Single swaps in a minibinder against a hydrogenase maturation protease

The starting design is a 77-residue minibinder that lays its beta strands and their adjoining loops against a hydrogenase maturation protease from Campylobacterales. All structures and outcomes here come from computer prediction, and none has been confirmed by experiment.

Target sequence: MNKKQLAILSIGNILNKDEGIALYAGKYLESNYSLQPNVDIIYGGVEGMSLLNIFMEYEEVIVLDVVGMEETPGSMYQFPMSTFRGFSTDEDNDEMGVLGCLNLIEGKGNTLPKVSLLAIIPDTIEPKIGLSISILKPFEAYILMIVKTLEDKGISCEEKAEKQTLARVIESFSS

Starting binder: MLRREDRPDYITTETLVEVEDGDHRERLLRVRRGGQVRFLLIAETRLGDEWLPRVELLDEEAAAEAERLLAARRAEQ

Modelled complex:
Amino acid sequence: MNKKQLAILSIGNILNKDEGIALYAGKYLESNYSLQPNVDIIYGGVEGMSLLNIFMEYEEVIVLDVVGMEETPGSMYQFPMSTFRGFSTDEDNDEMGVLGCLNLIEGKGNTLPKVSLLAIIPDTIEPKIGLSISILKPFEAYILMIVKTLEDKGISCEEKAEKQTLARVIESFSS
Amino acid sequence: MLRREDRPDYITTETLVEVEDGDHRERLLRVRRGGQVRFLLIAETRLGDEWLPRVELLDEEAAAEAERLLAARRAEQ
Repeated sequence: MNKKQLAILSIGNILNKDEGIALYAGKYLESNYSLQPNVDIIYGGVEGMSLLNIFMEYEEVIVLDVVGMEETPGSMYQFPMSTFRGFSTDEDNDEMGVLGCLNLIEGKGNTLPKVSLLAIIPDTIEPKIGLSISILKPFEAYILMIVKTLEDKGISCEEKAEKQTLARVIESFSS
Repeated sequence: MLRREDRPDYITTETLVEVEDGDHRERLLRVRRGGQVRFLLIAETRLGDEWLPRVELLDEEAAAEAERLLAARRAEQ
């Protein structure tokens, strides 16, 4: 079996302020850390990539995303993805997002990968590039949580000598 | 402009009981998404100025037991 071991799937929308948190986190990790063994970091959103292929190509997928929840903005959570599969709506299935794809794979009888969600609560969602000030400090903790999760799976995460700032990472999505 | 609470997938929460002890906190939440209700036990460890939570989904019976145990621990404080 030629299944790959692990991918990070960053989900979001940089055009809606804090909805971009997880996309920036994936890019920040890629820009500032050397991962050994290598871990594919896949950026979802409007790129047209098939989520089904991702969930069938990897043994495990770590999803990075925001969750709209009545909790303090910047709070973060480590969910097994099963938490939300029991919470699915018809719209989740029709949109073919993460939940819809997983439900479709299970409904066809295929083996699901191990999926977890590393979530962060957004503060402001509005048509604007960048992150709320309230998210800047939690963003650092979010990166540390991702790194810890990878290290717990036996992946060495070494900071690069020449680091990119979050501001530069955000800017990189505009060019 | 959509506020986060106006999104169709927004999850409302109610804290049933919370116990904090040093760098650790446990909270039992009743959560709603659409017309559906679930119970989450959130165990948190402090990381700097932030809490790092781990989440467990409980059925109603397990949630009732968790509520009793956490309430008893809170009363000991």

The binder's Tyr10, Ile11 and Thr13 follow the target loop from Gly68 to Glu71. Its Val31, Arg33, Gln36 and Arg38 gather around the target's Phe87. Its fourth strand runs beside the target strand from Met76 to Phe79, while the preceding binder loop reaches a target helix carrying Lys137, Ala141 and Met145. Each variant is built on the current lead and compared with it, beginning with this design.

The Y10P variant's predicted grip on the target is looser than before. The binder's Tyr10 sits in a loop, resting against the target's Gly68, Met69 and Glu70 and hydrogen bonding to the Glu70 backbone. With proline, the model finds no reliable placement for the binder. Losing the broad ring is a plausible cause, and proline's constrained backbone may contribute.

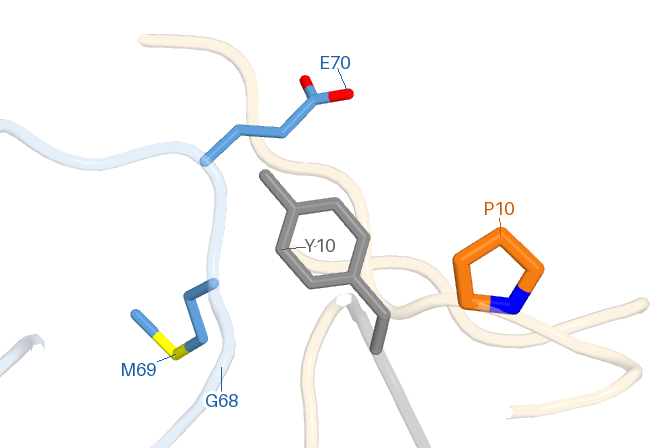
Y10P, with the old side chain in gray, the new one in orange, and the target's Gly68, Met69 and Glu70 in blue. In every panel, a dashed line is a polar contact in that particular model; a bond that most other predictions lack is treated as absent in the text.

For Y10V, the model expects binding to fall. Again there is no trustworthy pose from which to read new contacts. Valine is hydrophobic and leaves the backbone freer than proline does, so the shared problem is probably that neither covers the target loop as tyrosine can.

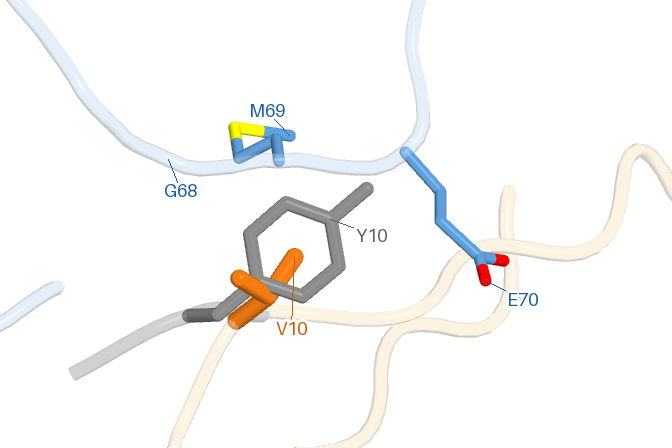
Y10V beside the target's Gly68, Met69 and Glu70.

With V31K, predicted binding worsens sharply. Val31, on the binder's second strand, lies against the target's Phe87, and the lysine variant cannot be docked with confidence. A long, charged side chain is likely a poor fit for this nonpolar contact, especially with the binder's Arg33 and Arg38 nearby.

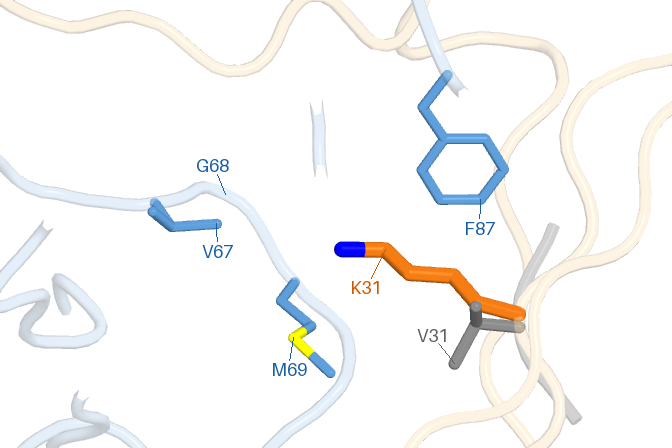
V31K laid onto the earlier design's pose, with the target's Val67, Gly68, Met69 and Phe87.

The L52P variant is predicted to grip more tightly, and it becomes the current lead. Leu52, in the loop just before the binder's fourth strand, touches the target's Met145. Proline keeps that contact and adds the target's Tyr77 and Gln78, perhaps by holding the loop in a shape that suits the target strand. The gain comes although the binder's Thr13 loses its hydrogen bond to target Glu71 and its Pro53 leaves target Met76.

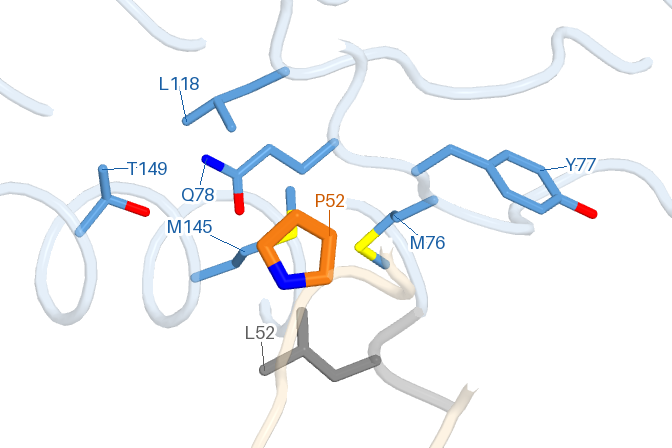
L52P among the target's Met76, Tyr77, Gln78 and Met145.

For R33I, binding is expected to fall steeply. Arg33, on the binder's second strand, lies against the target's Phe87, hydrogen bonds to its backbone and forms a salt bridge with target Asp92. The isoleucine variant has no dependable pose. Its short, branched side chain can make neither polar contact and may also lack the reach to cover the ring.

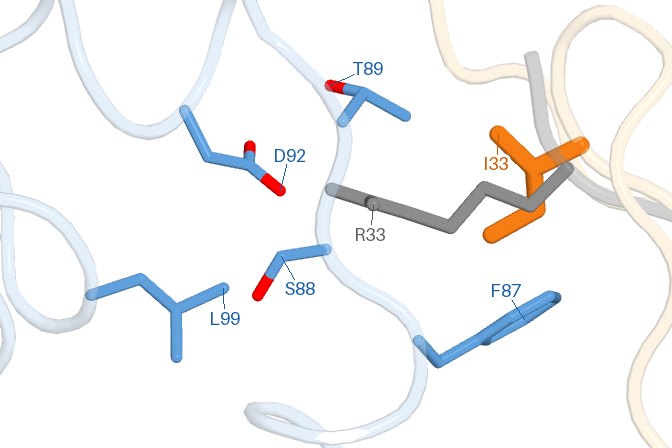
R33I laid onto the earlier design's pose, near the target's Phe87, Ser88, Thr89 and Asp92.

With R33W, modelled binding worsens greatly. Tryptophan does settle against the target's Phe84 and Phe87, but arginine's polar contacts vanish, and the binder's Ile11 and Val31 both lose touch with Phe87. New hydrogen bonds from the binder's Tyr10, Thr13 and Arg27 do not compensate. The bulky ring seems to make its own contacts at its neighbours' expense.

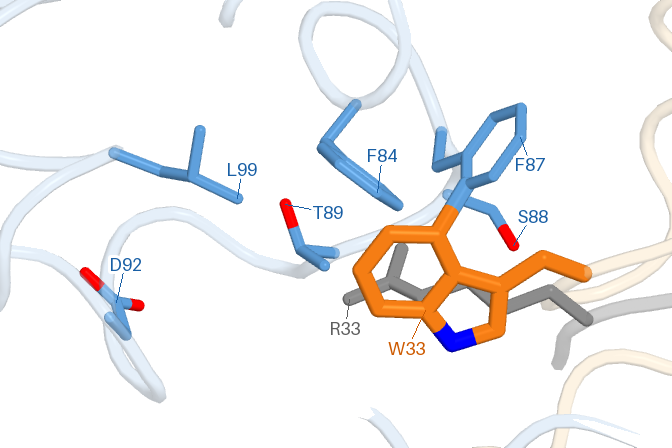
R33W with the target's Phe84, Phe87, Thr89 and Asp92.

The Y10E variant's computed grip is far looser than the current lead's. Tyrosine's packing along the target's Gly68 to Glu70 gives way to an uncertain pose. Like proline and valine, glutamate lacks an aromatic face, and its charge may also be repelled by the target's Glu70.

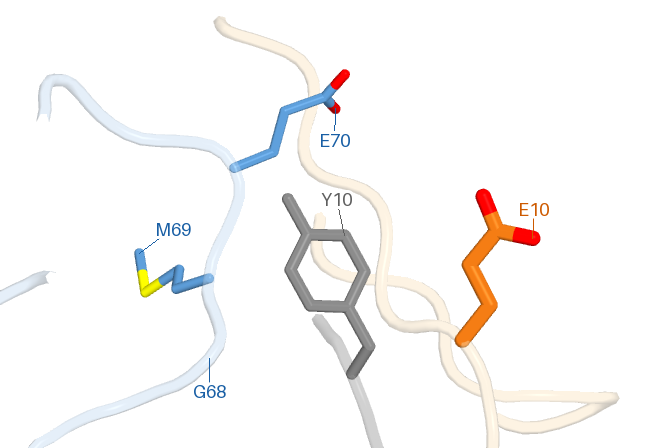
Y10E laid onto the earlier design's pose, beside the target's Gly68, Met69 and Glu70.

For P53G, the model expects binding to rise a great deal, making L52P+P53G the current lead. Pro53, on the binder's fourth strand, touches the target's Tyr77 and shares a backbone hydrogen bond with its Gln78. Glycine pairs with the backbones of both Met76 and Gln78. Proline has no amide hydrogen to donate, so replacing it probably lets the strands pair more fully. Elsewhere, binder Leu47 meets the target's Ala141 and Leu144, and binder Thr13 regains its bond to Glu71, while the binder's Ile11 and Pro52 lose contact with Phe87 and Tyr77 respectively.

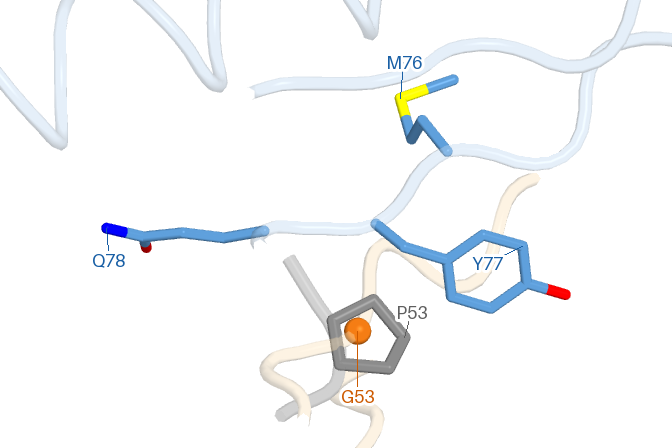
P53G alongside the target's Met76, Tyr77 and Gln78.

With R33M, predicted binding holds, and the lead keeps arginine. In this lead, the binder's Arg33 already lacks the salt bridge to target Asp92. Methionine gives up the hydrogen bond to the target's Phe87 but still lies against that residue. Set beside isoleucine and tryptophan, this suggests that a long, flexible, unbranched shape matters more than charge, although those swaps were made on an earlier lead.

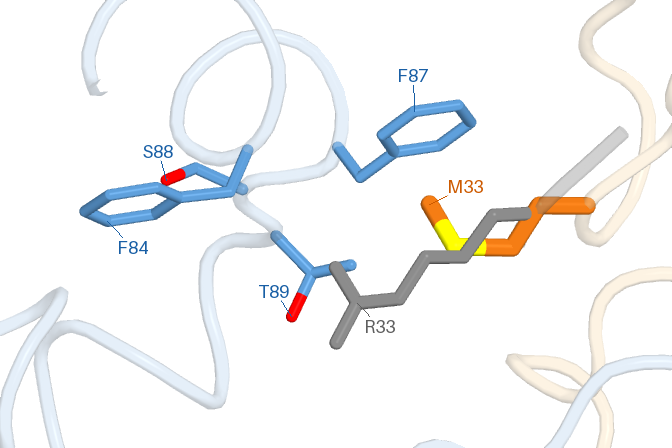
R33M near the target's Phe84, Phe87, Ser88 and Thr89.

The R54E variant's predicted grip is about the same as before. Arg54, on the binder's fourth strand, leans on the target's Gln78 and hydrogen bonds to it, whereas glutamate only grazes it. Binder Ile11 regains contact with target Phe87, so either that offsets the loss or the arginine contributes little.

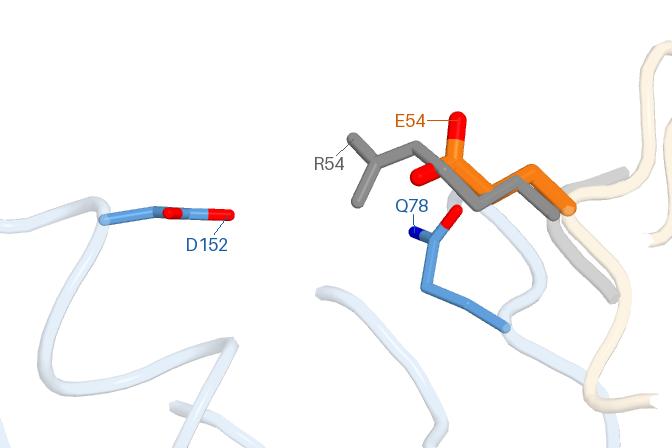
R54E with the target's Gln78 and Asp152.

For D49N, the model expects binding to hold. The binder's loop residue Asp49 forms a salt bridge with the target's Lys137, which neutral asparagine hardly reaches. Salt bridges on a protein's surface often add little because water competes for both charges, and that may apply here.

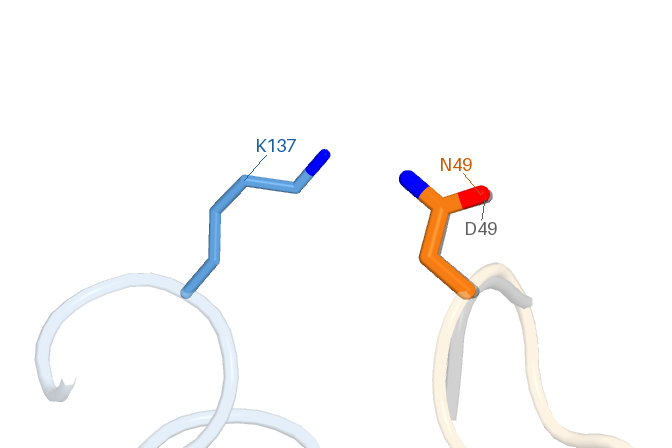
D49N next to the target's Lys137.

With E50G, computed binding is essentially unchanged. Glu50, in the same binder loop, rests on the target's Met76, Pro138 and Ala141, while glycine merely brushes Ala141. The neighbouring Asp49 salt bridge goes too, binder Leu47 trades target Ala141 for Met145, and binder Ile11 returns to target Phe87. This loop appears able to rearrange at little cost.

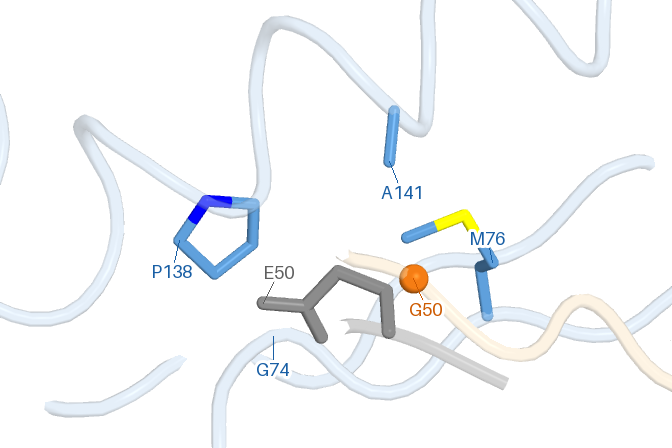
E50G with the target's Gly74, Met76, Pro138 and Ala141.

The I42L variant's modelled grip is about as tight as the lead's. Either side chain, on the binder's third strand, sits against the target's Tyr77, as might be expected of two nonpolar residues of equal size. Binder Ile11 picks up target Phe87, and binder Arg54 loses its hydrogen bond to target Gln78.

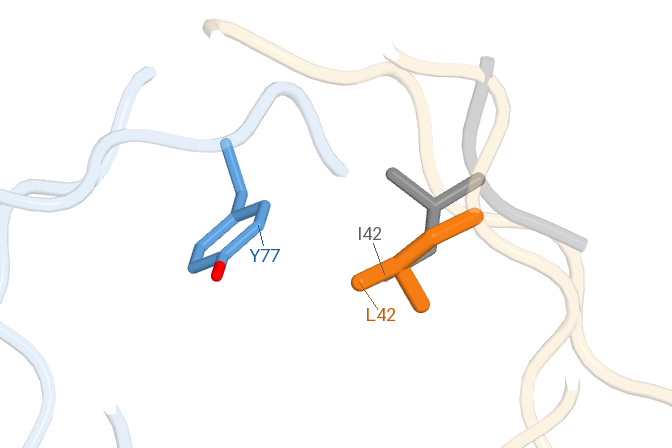
I42L beside the target's Tyr77.

For L47Y, binding is expected to stay level. Leu47, in a binder loop, touches the target's Ala141 and Leu144, and tyrosine touches only Leu144. The larger ring apparently finds nothing extra to use on this helix.

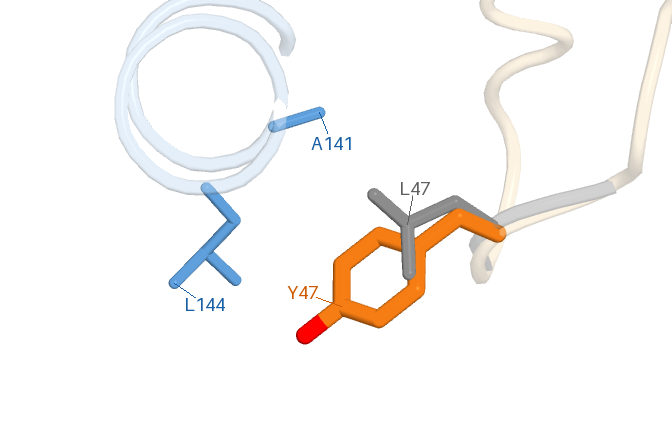
L47Y with the target's Ala141 and Leu144.

With G34L, predicted binding holds. The binder's loop residue Gly34 has no consistent target contact, and leucine reaches the target's Thr89. Touching a small polar residue in a loop may bury too little nonpolar surface to matter.

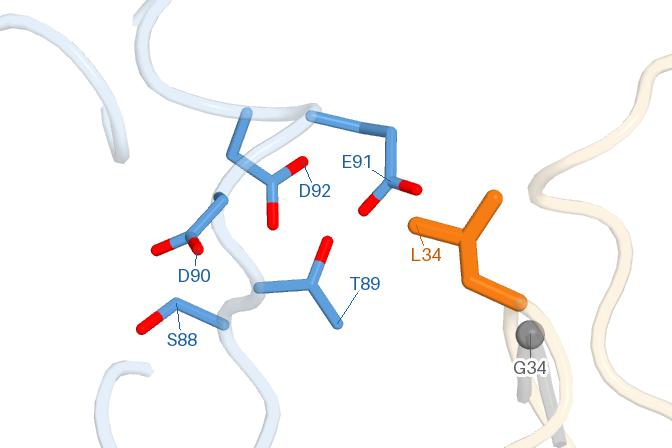
G34L near the target's Ser88, Thr89, Asp90, Glu91 and Asp92.

The best design overall is L52P+P53G, with none of the neutral swaps carried forward. It is predicted to bind far better than the start, and its interface is modelled with confidence.

Final binder: MLRREDRPDYITTETLVEVEDGDHRERLLRVRRGGQVRFLLIAETRLGDEWPGRVELLDEEAAAEAERLLAARRAEQ

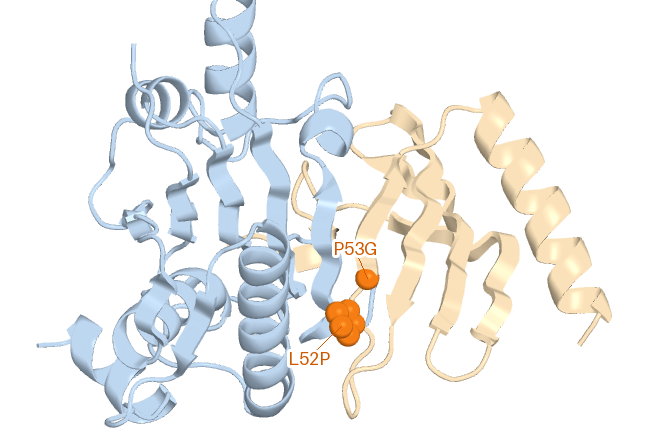
The whole final complex, with the target in pale blue, the binder in pale orange, and the L52P and P53G positions as orange spheres.

The predictions favor a binder that holds three parts of this target. Along the target strand from Met76 to Phe79, they favor backbone pairing, with proline at binder position 52, glycine at 53, and isoleucine or leucine at 42 against Tyr77. Glycine is the only replacement tried at 53, so its small size may matter as well as its free amide. At the target loop from Gly68 to Glu71, they favor tyrosine at binder position 10, beside the backbone hydrogen bonds of Ile11 and Thr13. Around the target's Phe87, they favor a compact nonpolar residue such as valine at binder position 31 and a long, flexible one such as arginine or methionine at 33.

Binder positions 34, 47, 49, 50 and 54 each tolerate the one swap tried. The choices the predictions argue against are proline, valine or glutamate at 10, lysine at 31, isoleucine or tryptophan at 33, and proline within the pairing strand at 53.